Engineer: The target is a DUF370 domain-containing protein: MFLHLGNGRSVNTENVIAIMDIEKASTSRITRDYLNRAGKSGWVSYCSFDMPKSFVVTLDRDLTERVYISSISPQTLKKRFEEAVLGKENLEEKICFT

The starting antibody Fv, numbered sequentially along each chain, is: VH: EVQLVQSGAEVKEPGSSVKVSCKASGGIFSNLLISWVRQAPGQGLEWMGVIIVADGSTNYAQKFQGRVTITADESTTTVYMELSSLRSDDTALYYCARKVFLFSDSGTYVFTLDPWGQGTLVTVSS VL: AIRMTQSPSSLSASVGDRVTITCRASQSIGKNLNWYQQKPGKAPKVLIYGASTLESGVPSRFSGSGSGTDFTLTISRLQPEDFATYYCQQLTINSSSFGGGTKVEIK

Co-folded model of the target and the binder:
Amino acid sequence: MFLHLGNGRSVNTENVIAIMDIEKASTSRITRDYLNRAGKSGWVSYCSFDMPKSFVVTLDRDLTERVYISSISPQTLKKRFEEAVLGKENLEEKICFT
Amino acid sequence: EVQLVQSGAEVKEPGSSVKVSCKASGGIFSNLLISWVRQAPGQGLEWMGVIIVADGSTNYAQKFQGRVTITADESTTTVYMELSSLRSDDTALYYCARKVFLFSDSGTYVFTLDPWGQGTLVTVSS
Amino acid sequence: AIRMTQSPSSLSASVGDRVTITCRASQSIGKNLNWYQQKPGKAPKVLIYGASTLESGVPSRFSGSGSGTDFTLTISRLQPEDFATYYCQQLTINSSSFGGGTKVEIK
């Protein structure tokens, strides 16, 4: 199943480990430092020119982390993720919604 | 680290076009946002436009609408800026720069341009 | 489009001087303002982002302040390597504009 991030960009829902509100993510120094390092290193992907609202973090089977900046609200992405994923209990255990 | 290396200087006639290249290395090419900025001799910096490499989407400064085209080639990890209908006042040093999302210490977010290419001098002769 | 007005356009100063450069936006930009330093023959380099956050490796004698429309770059004790041109910039994901620059010259 795929989570649509906007502008035709999608990620495999099995790989999603976090969906974060940009405004709320900014309150953690550890999160800010992580995201700033990822951005500077060229590991952050930008999904559109619209105002950034959320980060989506993925970890693939090779343990490669990726970060996506989306203009879609974290509430909408959470809803899309829940609709795309089988098993309600797995959603609650796998994903940190902040 | 992301690095940007630009093509060499060019001399052009009025009315012609120029296509400047910006080769990226480091990071994932499709993740990059690349802006173009020019600087006329003895003058300030002037933003021209930006591309999302992933899908080729662009936005241009209104001054350059209709004359500038920014494109990307995944196979060569290279971004191009083409400026058409050249005039003598288009003589400038042209930079590519990577736009990056950062959180400030206060927790607000901004974009900045880092790194910059070395610049490409385009001279439009009379 | 947002116009950025930078002043002064140039100034002469001595090593050890305190230097203040201002930048005004034509409409509120919150803290979406960056400062760049450019030395002759070199590409610009970011000093400060988000109005007041120093980029890694930038000396603490550089500081930035402001919000909304009025912003200031201050160099508390000018050093020989600080003679350069400084630019403010507002920058969103899809657009940008720069101030006209401030050339800091040796007195």
């Amino acid at each position: 199943m795929f989570l649509h991030l906007g502008n035709g960009r999608s990620v495999n829902t099995e790989n999603v480990i976090a969906i974060m509100d940009i405004e709320k993510a900014s309150t953690s120094r550890i999160t800010r430092d992580y995201l700033n390092r990822a951005g500077k290193s060229g590991w952050v992907s930008y999904c559109s020119f619209d105002m950034p609202k959320s980060f989506v973090v993925t970890l693939d089977r090779d343990l490669t982390e990726r970060v996506y900046i989306s203009s879609i609200s974290p509430q909408t992405l959470k809803k899309r993720f829940e609709e795309a994923v089988l098993g309600k209990e797995n959603l609650e255990e796998k994903i940190c919604f902040t | 680290e992301v690095q940007l290396v630009q093509s060499g200087a060019e001399v052009k006639e009025p009315g012609s076009s120029v296509k400047v290249s910006c080769k990226a290395s480091g990071g994932i090419f499709s993740n990059l946002l690349i802006s173009w900025v020019r600087q006329a001799p003895g003058q300030g910096l002037e933003w021209m436009g930006v591309i999302i490499v992933a899908d080729g989407s662009t936005n241009y400064a209104q001054k350059f609408q209709g004359r500038v085209t920014i494109t990307a080639d995944e196979s060569t990890t290279t971004v191009y800026m083409e400026l058409s209908s050249l005039r003598s006042d288009d003589t400038a040093l042209y930079y590519c720069a990577r736009k990056v999302f950062l959180f400030s210490d206060s927790g607000t977010y901004v974009f900045t341009l880092d790194p910059w290419g070395q610049g490409t001098l385009v001279t439009v002769s009379s | 489009a947002i116009r950025m007005t930078q002043s002064p356009s140039s100034l002469s100063a001595s090593v050890g001087d305190r230097v203040t450069i201002t930048c005004r936006a034509s409409q509120s930009i919150g803290k979406n303002l960056n400062w760049y330093q450019q030395k002759p023959g070199k590409a610009p380099k970011v000093l400060i982002y988000g109005a007041s956050t120093l980029e890694s490796g930038v000396p603490s004698r550089f500081s930035g302040s402001g919000s909304g429309t009025d912003f200031t770059l201050t160099i508390s004790r000018l050093q020989p390597e600080d003679f350069a041109t400084y630019y403010c910039q507002q920058l969103t994901i899809n657009s940008s504009s720069f101030g006209g620059g401030t050339k800091v010259e040796i007195k």

Analyst: All structures and binding outcomes here are computed predictions, not measurements.

Engineer: With VH Ile52Arg and Tyr109Arg, is the Fv a tighter or a looser binder?

Analyst: Tighter, by prediction, so this mutant becomes the working design. VH Arg52 keeps isoleucine's contacts with target Ser48 and Phe49, adds Cys47 and hydrogen-bonds to the Tyr46 backbone. VH Arg109 still lies against target Ile22 and gains a salt bridge to Glu23. Arginine's long stem and charged tip may suit both sites, but neither substitution is isolated.

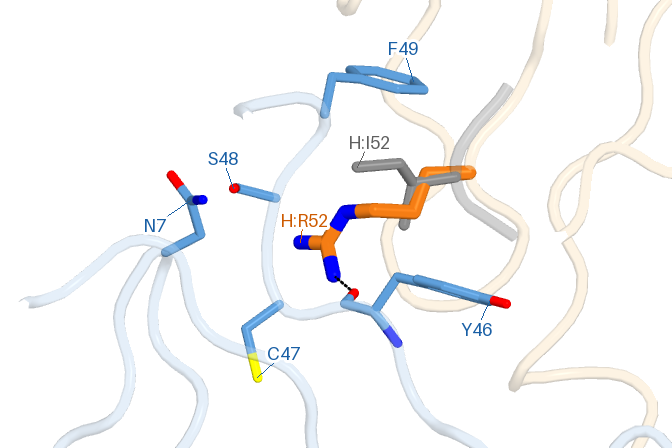
VH Ile52Arg, with the old side chain gray and the new one orange, beside target Tyr46, Cys47, Ser48 and Phe49 in blue. Only one of the repeated predictions is pictured each time, with dashes for its possible hydrogen bonds; the text goes by what most predictions agree on, which may be fewer bonds.

Engineer: Do VH Val100Ile and Arg109Tyr damage the interface?

Analyst: Yes, predicted binding suffers. VH Ile100 reaches target Lys40 as well as Gly39, but VH Tyr109 gives up the Glu23 salt bridge and a hydrogen bond to the Pro52 backbone. Those losses may outweigh the gain.

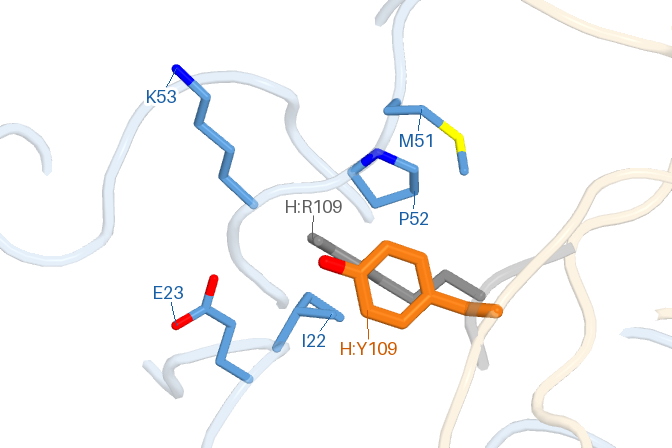
VH Arg109Tyr beside target Ile22, Glu23, Met51 and Pro52.

Engineer: Would VH Arg109Tyr with Thr112Ile be worth keeping?

Analyst: Not especially; predicted binding barely changes. The bridge to target Glu23 goes again, and VH Ile112 only grazes target Lys40. A new salt bridge from VH Asp114 to that lysine may compensate.

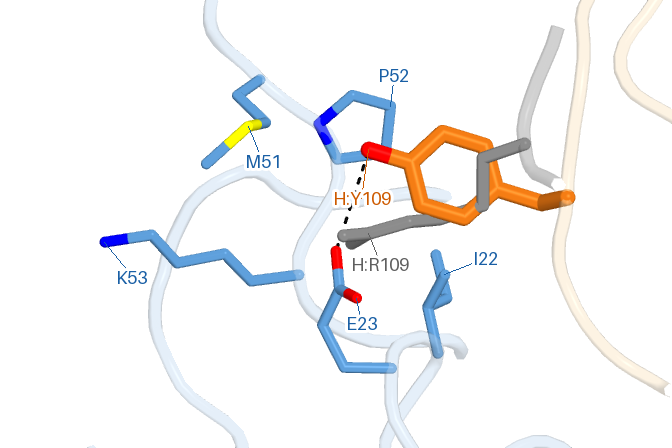
VH Arg109Tyr with target Ile22, Glu23 and Pro52.

Engineer: Evaluate VH Val50Ile, Phe103Pro and Arg109Ser: better, worse or equivalent?

Analyst: A worse binder, as modelled. VH Pro103 retains target Arg32 and Leu35 but loses Ile22, Ser26 and the backbone hydrogen bond to Asn36; proline has neither an aromatic ring nor a backbone NH. VH Ser109 exchanges arginine's contacts for a hydrogen bond to target Ser26, while VH Ile50 stays on target Phe49.

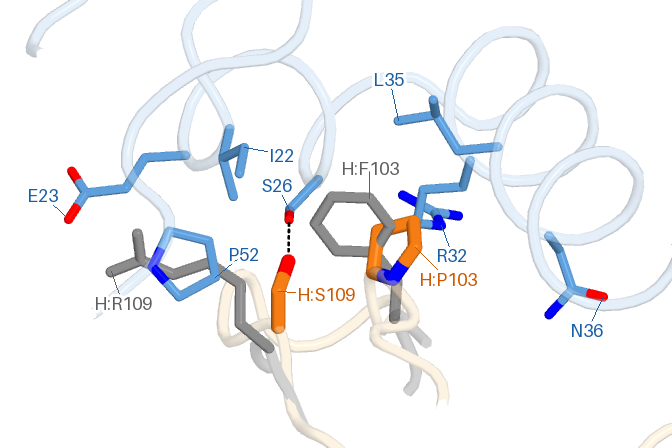
VH Phe103Pro and Arg109Ser among target Ile22, Ser26, Arg32, Leu35 and Asn36.

Engineer: VH Gly26Ser, Gly27Ala and Ile51Glu would impair recognition. True?

Analyst: Not true; predicted recognition stays steady, and the working design stands. These positions at most brush target Ser41, Gly42 or Phe49, before or after, which may explain the tolerance, although VH Ile28 loses its backbone hydrogen bond to Gly42.

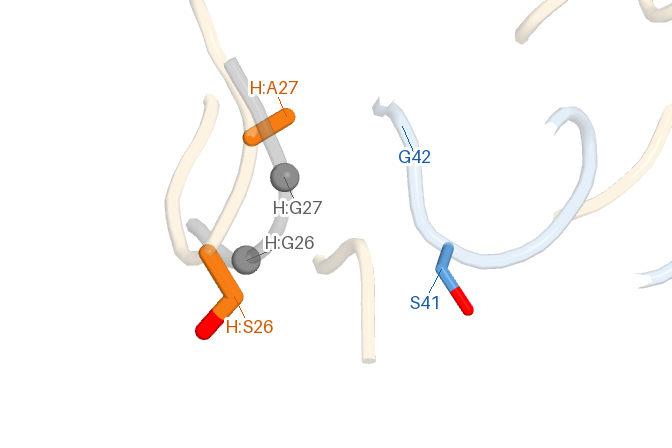
VH Gly26Ser and Gly27Ala near target Ser41 and Gly42.

Engineer: Would VH Ile28Tyr and Phe103Trp with VL Asn94Trp make it bind any differently?

Analyst: Yes, far more weakly in the prediction. VH Tyr28 trades target Trp43 for Arg66, and VH Trp103 keeps phenylalanine's partners. VL Trp94 settles against target Phe49 while VH Val50 and Asn59 lose it. Crowding there is plausible, though any of the three substitutions could contribute.

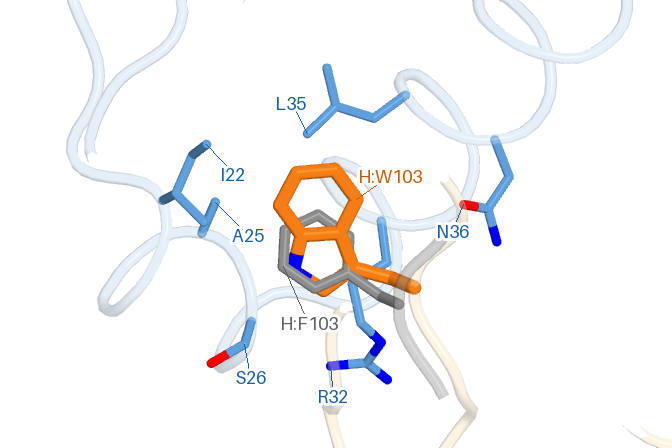
VH Phe103Trp among target Ile22, Ser26, Arg32, Leu35 and Asn36.

Engineer: Is the mutant with VH Arg52Ile, Ser57Thr and Arg109Tyr tighter or looser than the working design?

Analyst: It is predicted to be looser. Removing both arginines removes their bonds to target Glu23 and the Tyr46 and Pro52 backbones. VH Thr57 makes fuller contact with target Phe49 than serine does, apparently too little to compensate.

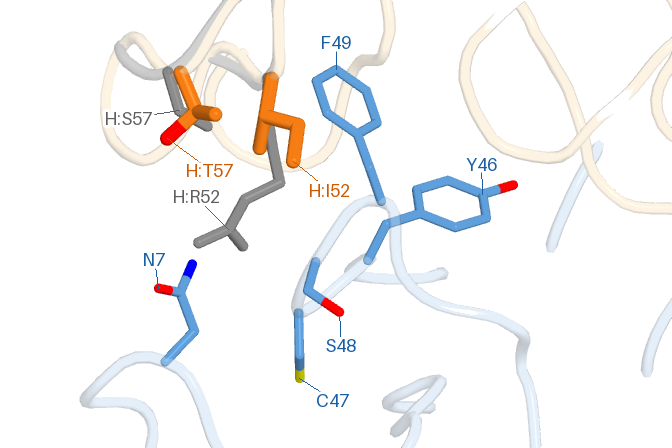
VH Arg52Ile and Ser57Thr beside target Tyr46, Ser48 and Phe49.

Engineer: Do VH Arg52Ile and Val100Ile harm the interface?

Analyst: Yes, binding is expected to suffer. VH Ile100 adds contact with target Lys40, but VH Ile52 loses target Cys47, and its side chain cannot hydrogen-bond to the Tyr46 backbone. With VH Arg109 still present, this suggests that VH Arg52 matters in itself.

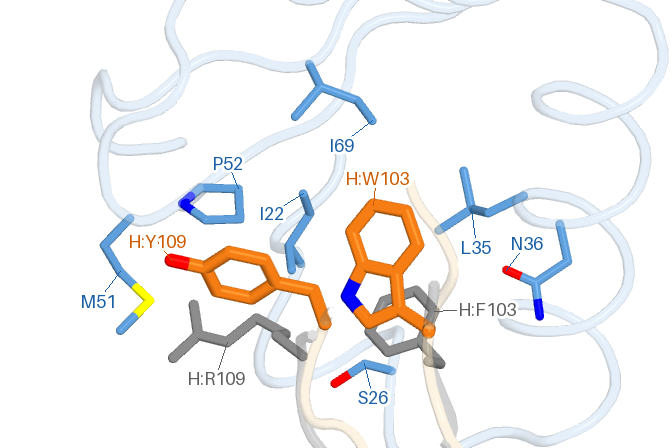
VH Phe103Trp and Arg109Tyr among target Ile22, Ser26, Leu35 and Pro52.

Engineer: That pair belongs after another mutant, VH Arg52Glu, Phe103Trp and Arg109Tyr. Would those three be worth adopting?

Analyst: No, predicted binding declines sharply, whereas the isoleucine pair brings a plain decline. VH Glu52 keeps only target Phe49, and its carboxylate cannot donate arginine's hydrogen bond. VH Tyr109 touches only target Pro52, while VH Trp103 retains phenylalanine's contacts. Neither mutant is carried forward.

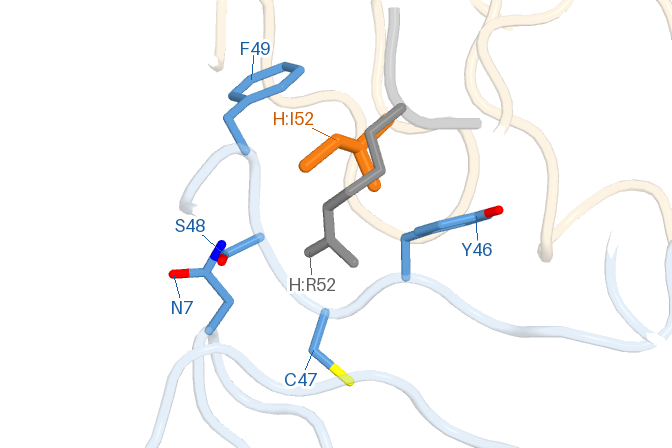
VH Arg52Ile beside target Tyr46, Cys47, Ser48 and Phe49.

Engineer: Evaluate VH Val100Ile and Arg109Tyr with VL Leu91Ser: better, worse or equivalent?

Analyst: A better binder by prediction, and the new working design. VH Ile100 shifts from target Gly39 to Lys40, and VH Tyr109 rests on target Ile22 and Pro52 without the salt bridge. The two VH substitutions alone fare worse, so VL Leu91Ser makes the difference, yet neither residue there steadily touches the target. The effect may be indirect: VH Gly107 gains a backbone hydrogen bond to target Ser26, and VH Ser57 meets target Phe49.

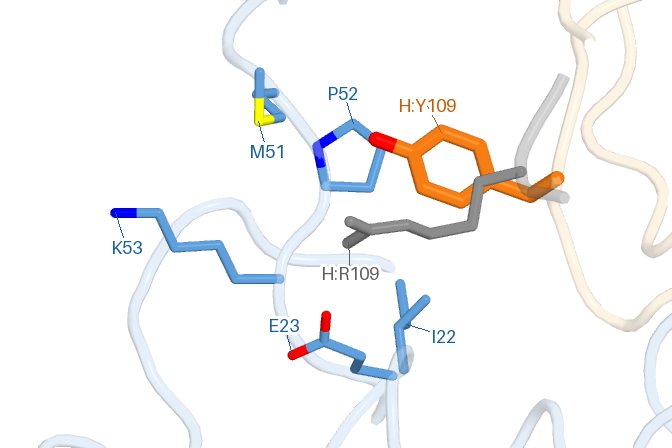
VH Arg109Tyr near target Ile22, Glu23 and Pro52.

Engineer: VH Val50Tyr and Lys99Phe would impair recognition. True?

Analyst: True, predicted recognition is greatly impaired. VH Tyr50 still meets target Phe49, and VH Phe99 loses lysine's faint touch on target Tyr46. VH Arg52, Ser57 and Phe101 lose target Ser48, Phe49 and Ile22 respectively, suggesting that the added rings disturb their neighbours.

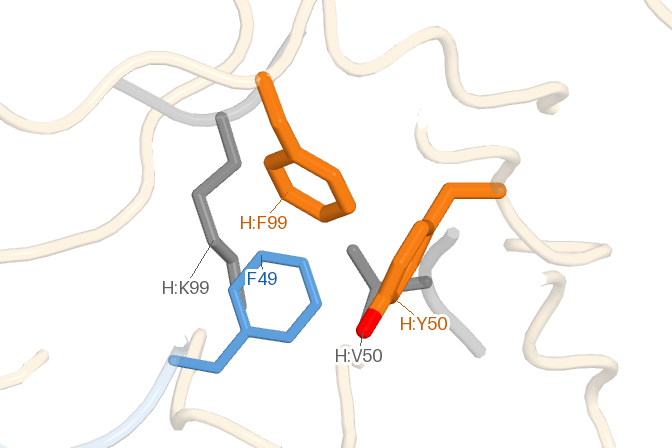
VH Val50Tyr and Lys99Phe with target Phe49.

Engineer: Would VH Ser57Phe with VL Ile93Pro change binding?

Analyst: Yes, it is modelled as much weaker. Both positions still contact target Phe49, but VL Pro93 leaves target Tyr46 for Asp50 and Met51. VH Arg52 also loses its hydrogen bond to the Tyr46 backbone, perhaps displaced by the larger ring nearby.

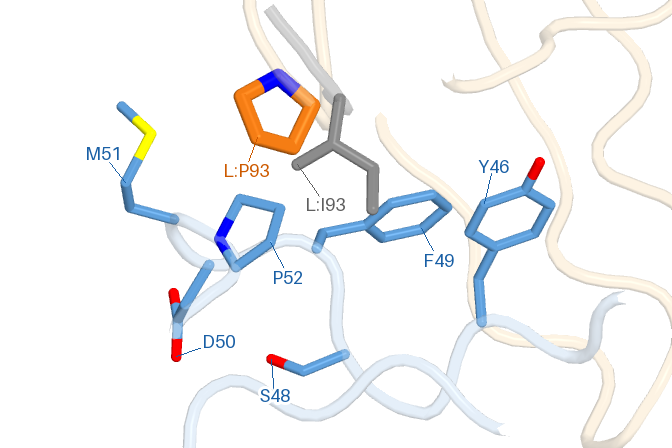
VL Ile93Pro beside target Tyr46, Phe49, Asp50 and Met51.

Engineer: Do VH Ser57Ile, Phe103Asp and Tyr109Phe give a tighter or a looser binder?

Analyst: Far looser, as computed. VH Asp103 hydrogen-bonds to target Ser26 but loses Ile22 and Leu35, a nonpolar patch that probably disfavors a charge. VH Phe109 trades target Pro52 for Leu35 and Phe55. VH Ile57 stays on target Phe49, while VH Arg52 again loses its hydrogen bond.

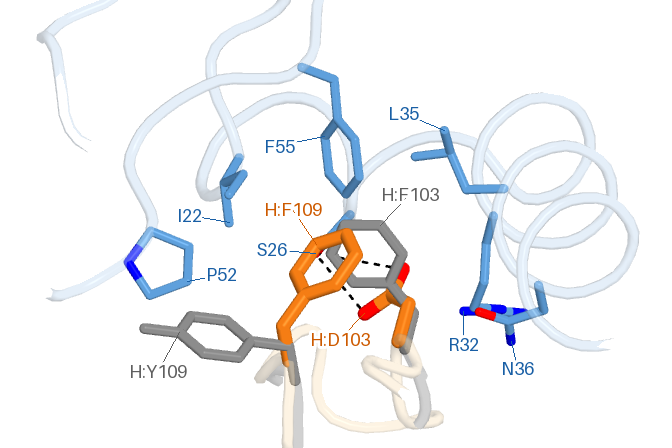
VH Phe103Asp and Tyr109Phe among target Ile22, Ser26, Leu35 and Phe55.

Engineer: Do VH Leu33Phe and Ser57Asp damage the interface?

Analyst: Yes, predicted binding suffers badly. VH Phe33 adds target Phe49 to its Tyr46 contact, but VH Arg52, VH Phe111 and VL Ile93 all lose their hold on that tyrosine. The ring may crowd them out, and VH Asp57 puts a charge against target Phe49.

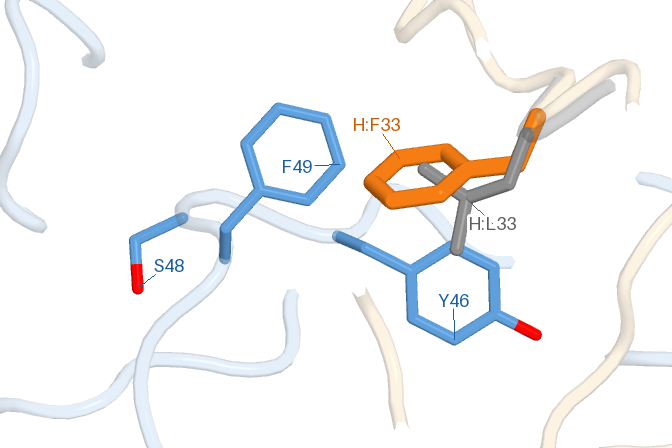
VH Leu33Phe beside target Tyr46, Ser48 and Phe49.

Engineer: Would VH Tyr109Trp with VL Tyr49Phe be worth keeping?

Analyst: Not especially; computed binding hardly moves. VH Trp109 keeps target Ile22 and Pro52 and adds Met51, while VL Phe49 loses only a glancing contact with target Asn36. The working design stays.

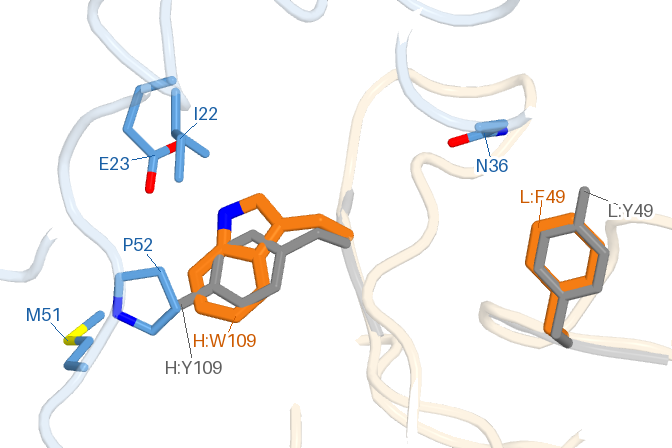
VH Tyr109Trp and VL Tyr49Phe with target Ile22, Asn36, Met51 and Pro52.

Engineer: Which design is best overall?

Analyst: By prediction, the one carrying VH Ile52Arg, VH Val100Ile and VL Leu91Ser: VH: EVQLVQSGAEVKEPGSSVKVSCKASGGIFSNLLISWVRQAPGQGLEWMGVIRVADGSTNYAQKFQGRVTITADESTTTVYMELSSLRSDDTALYYCARKIFLFSDSGTYVFTLDPWGQGTLVTVSS VL: AIRMTQSPSSLSASVGDRVTITCRASQSIGKNLNWYQQKPGKAPKVLIYGASTLESGVPSRFSGSGSGTDFTLTISRLQPEDFATYYCQQSTINSSSFGGGTKVEIK

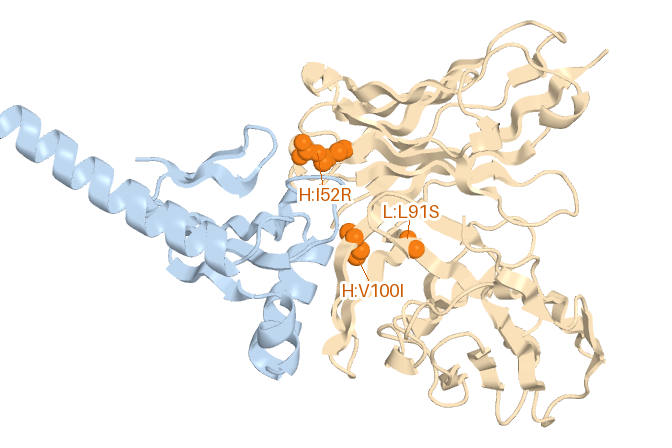
The final complex, with the target pale blue, the binder pale orange, and VH Ile52Arg, VH Val100Ile and VL Leu91Ser as orange spheres.

Engineer: What does this target want from a binder?

Analyst: The predictions favor aromatic rings on its nonpolar surface: VH Phe101 and Phe111 on target Tyr46 and Pro52, and VH Phe103 on target Ile22 and Leu35. They favor arginine at VH 52, hydrogen-bonding to the target's Tyr46 backbone, and modest side chains at VH 33, 50 and 57 and VL 93 and 94 around target Tyr46 and Phe49. VH Arg98, Ile100 and Leu102 surround target Lys40, which pairs with VL Glu55. Serine is preferred to leucine at VL 91 in the one setting compared, and VH 109 accepts arginine, tyrosine or tryptophan depending on context.

They argue against adding bulky rings around target Phe49, replacing VH Phe103, or losing the VH Arg52 hydrogen bond, though each warning rests on mutants with several substitutions.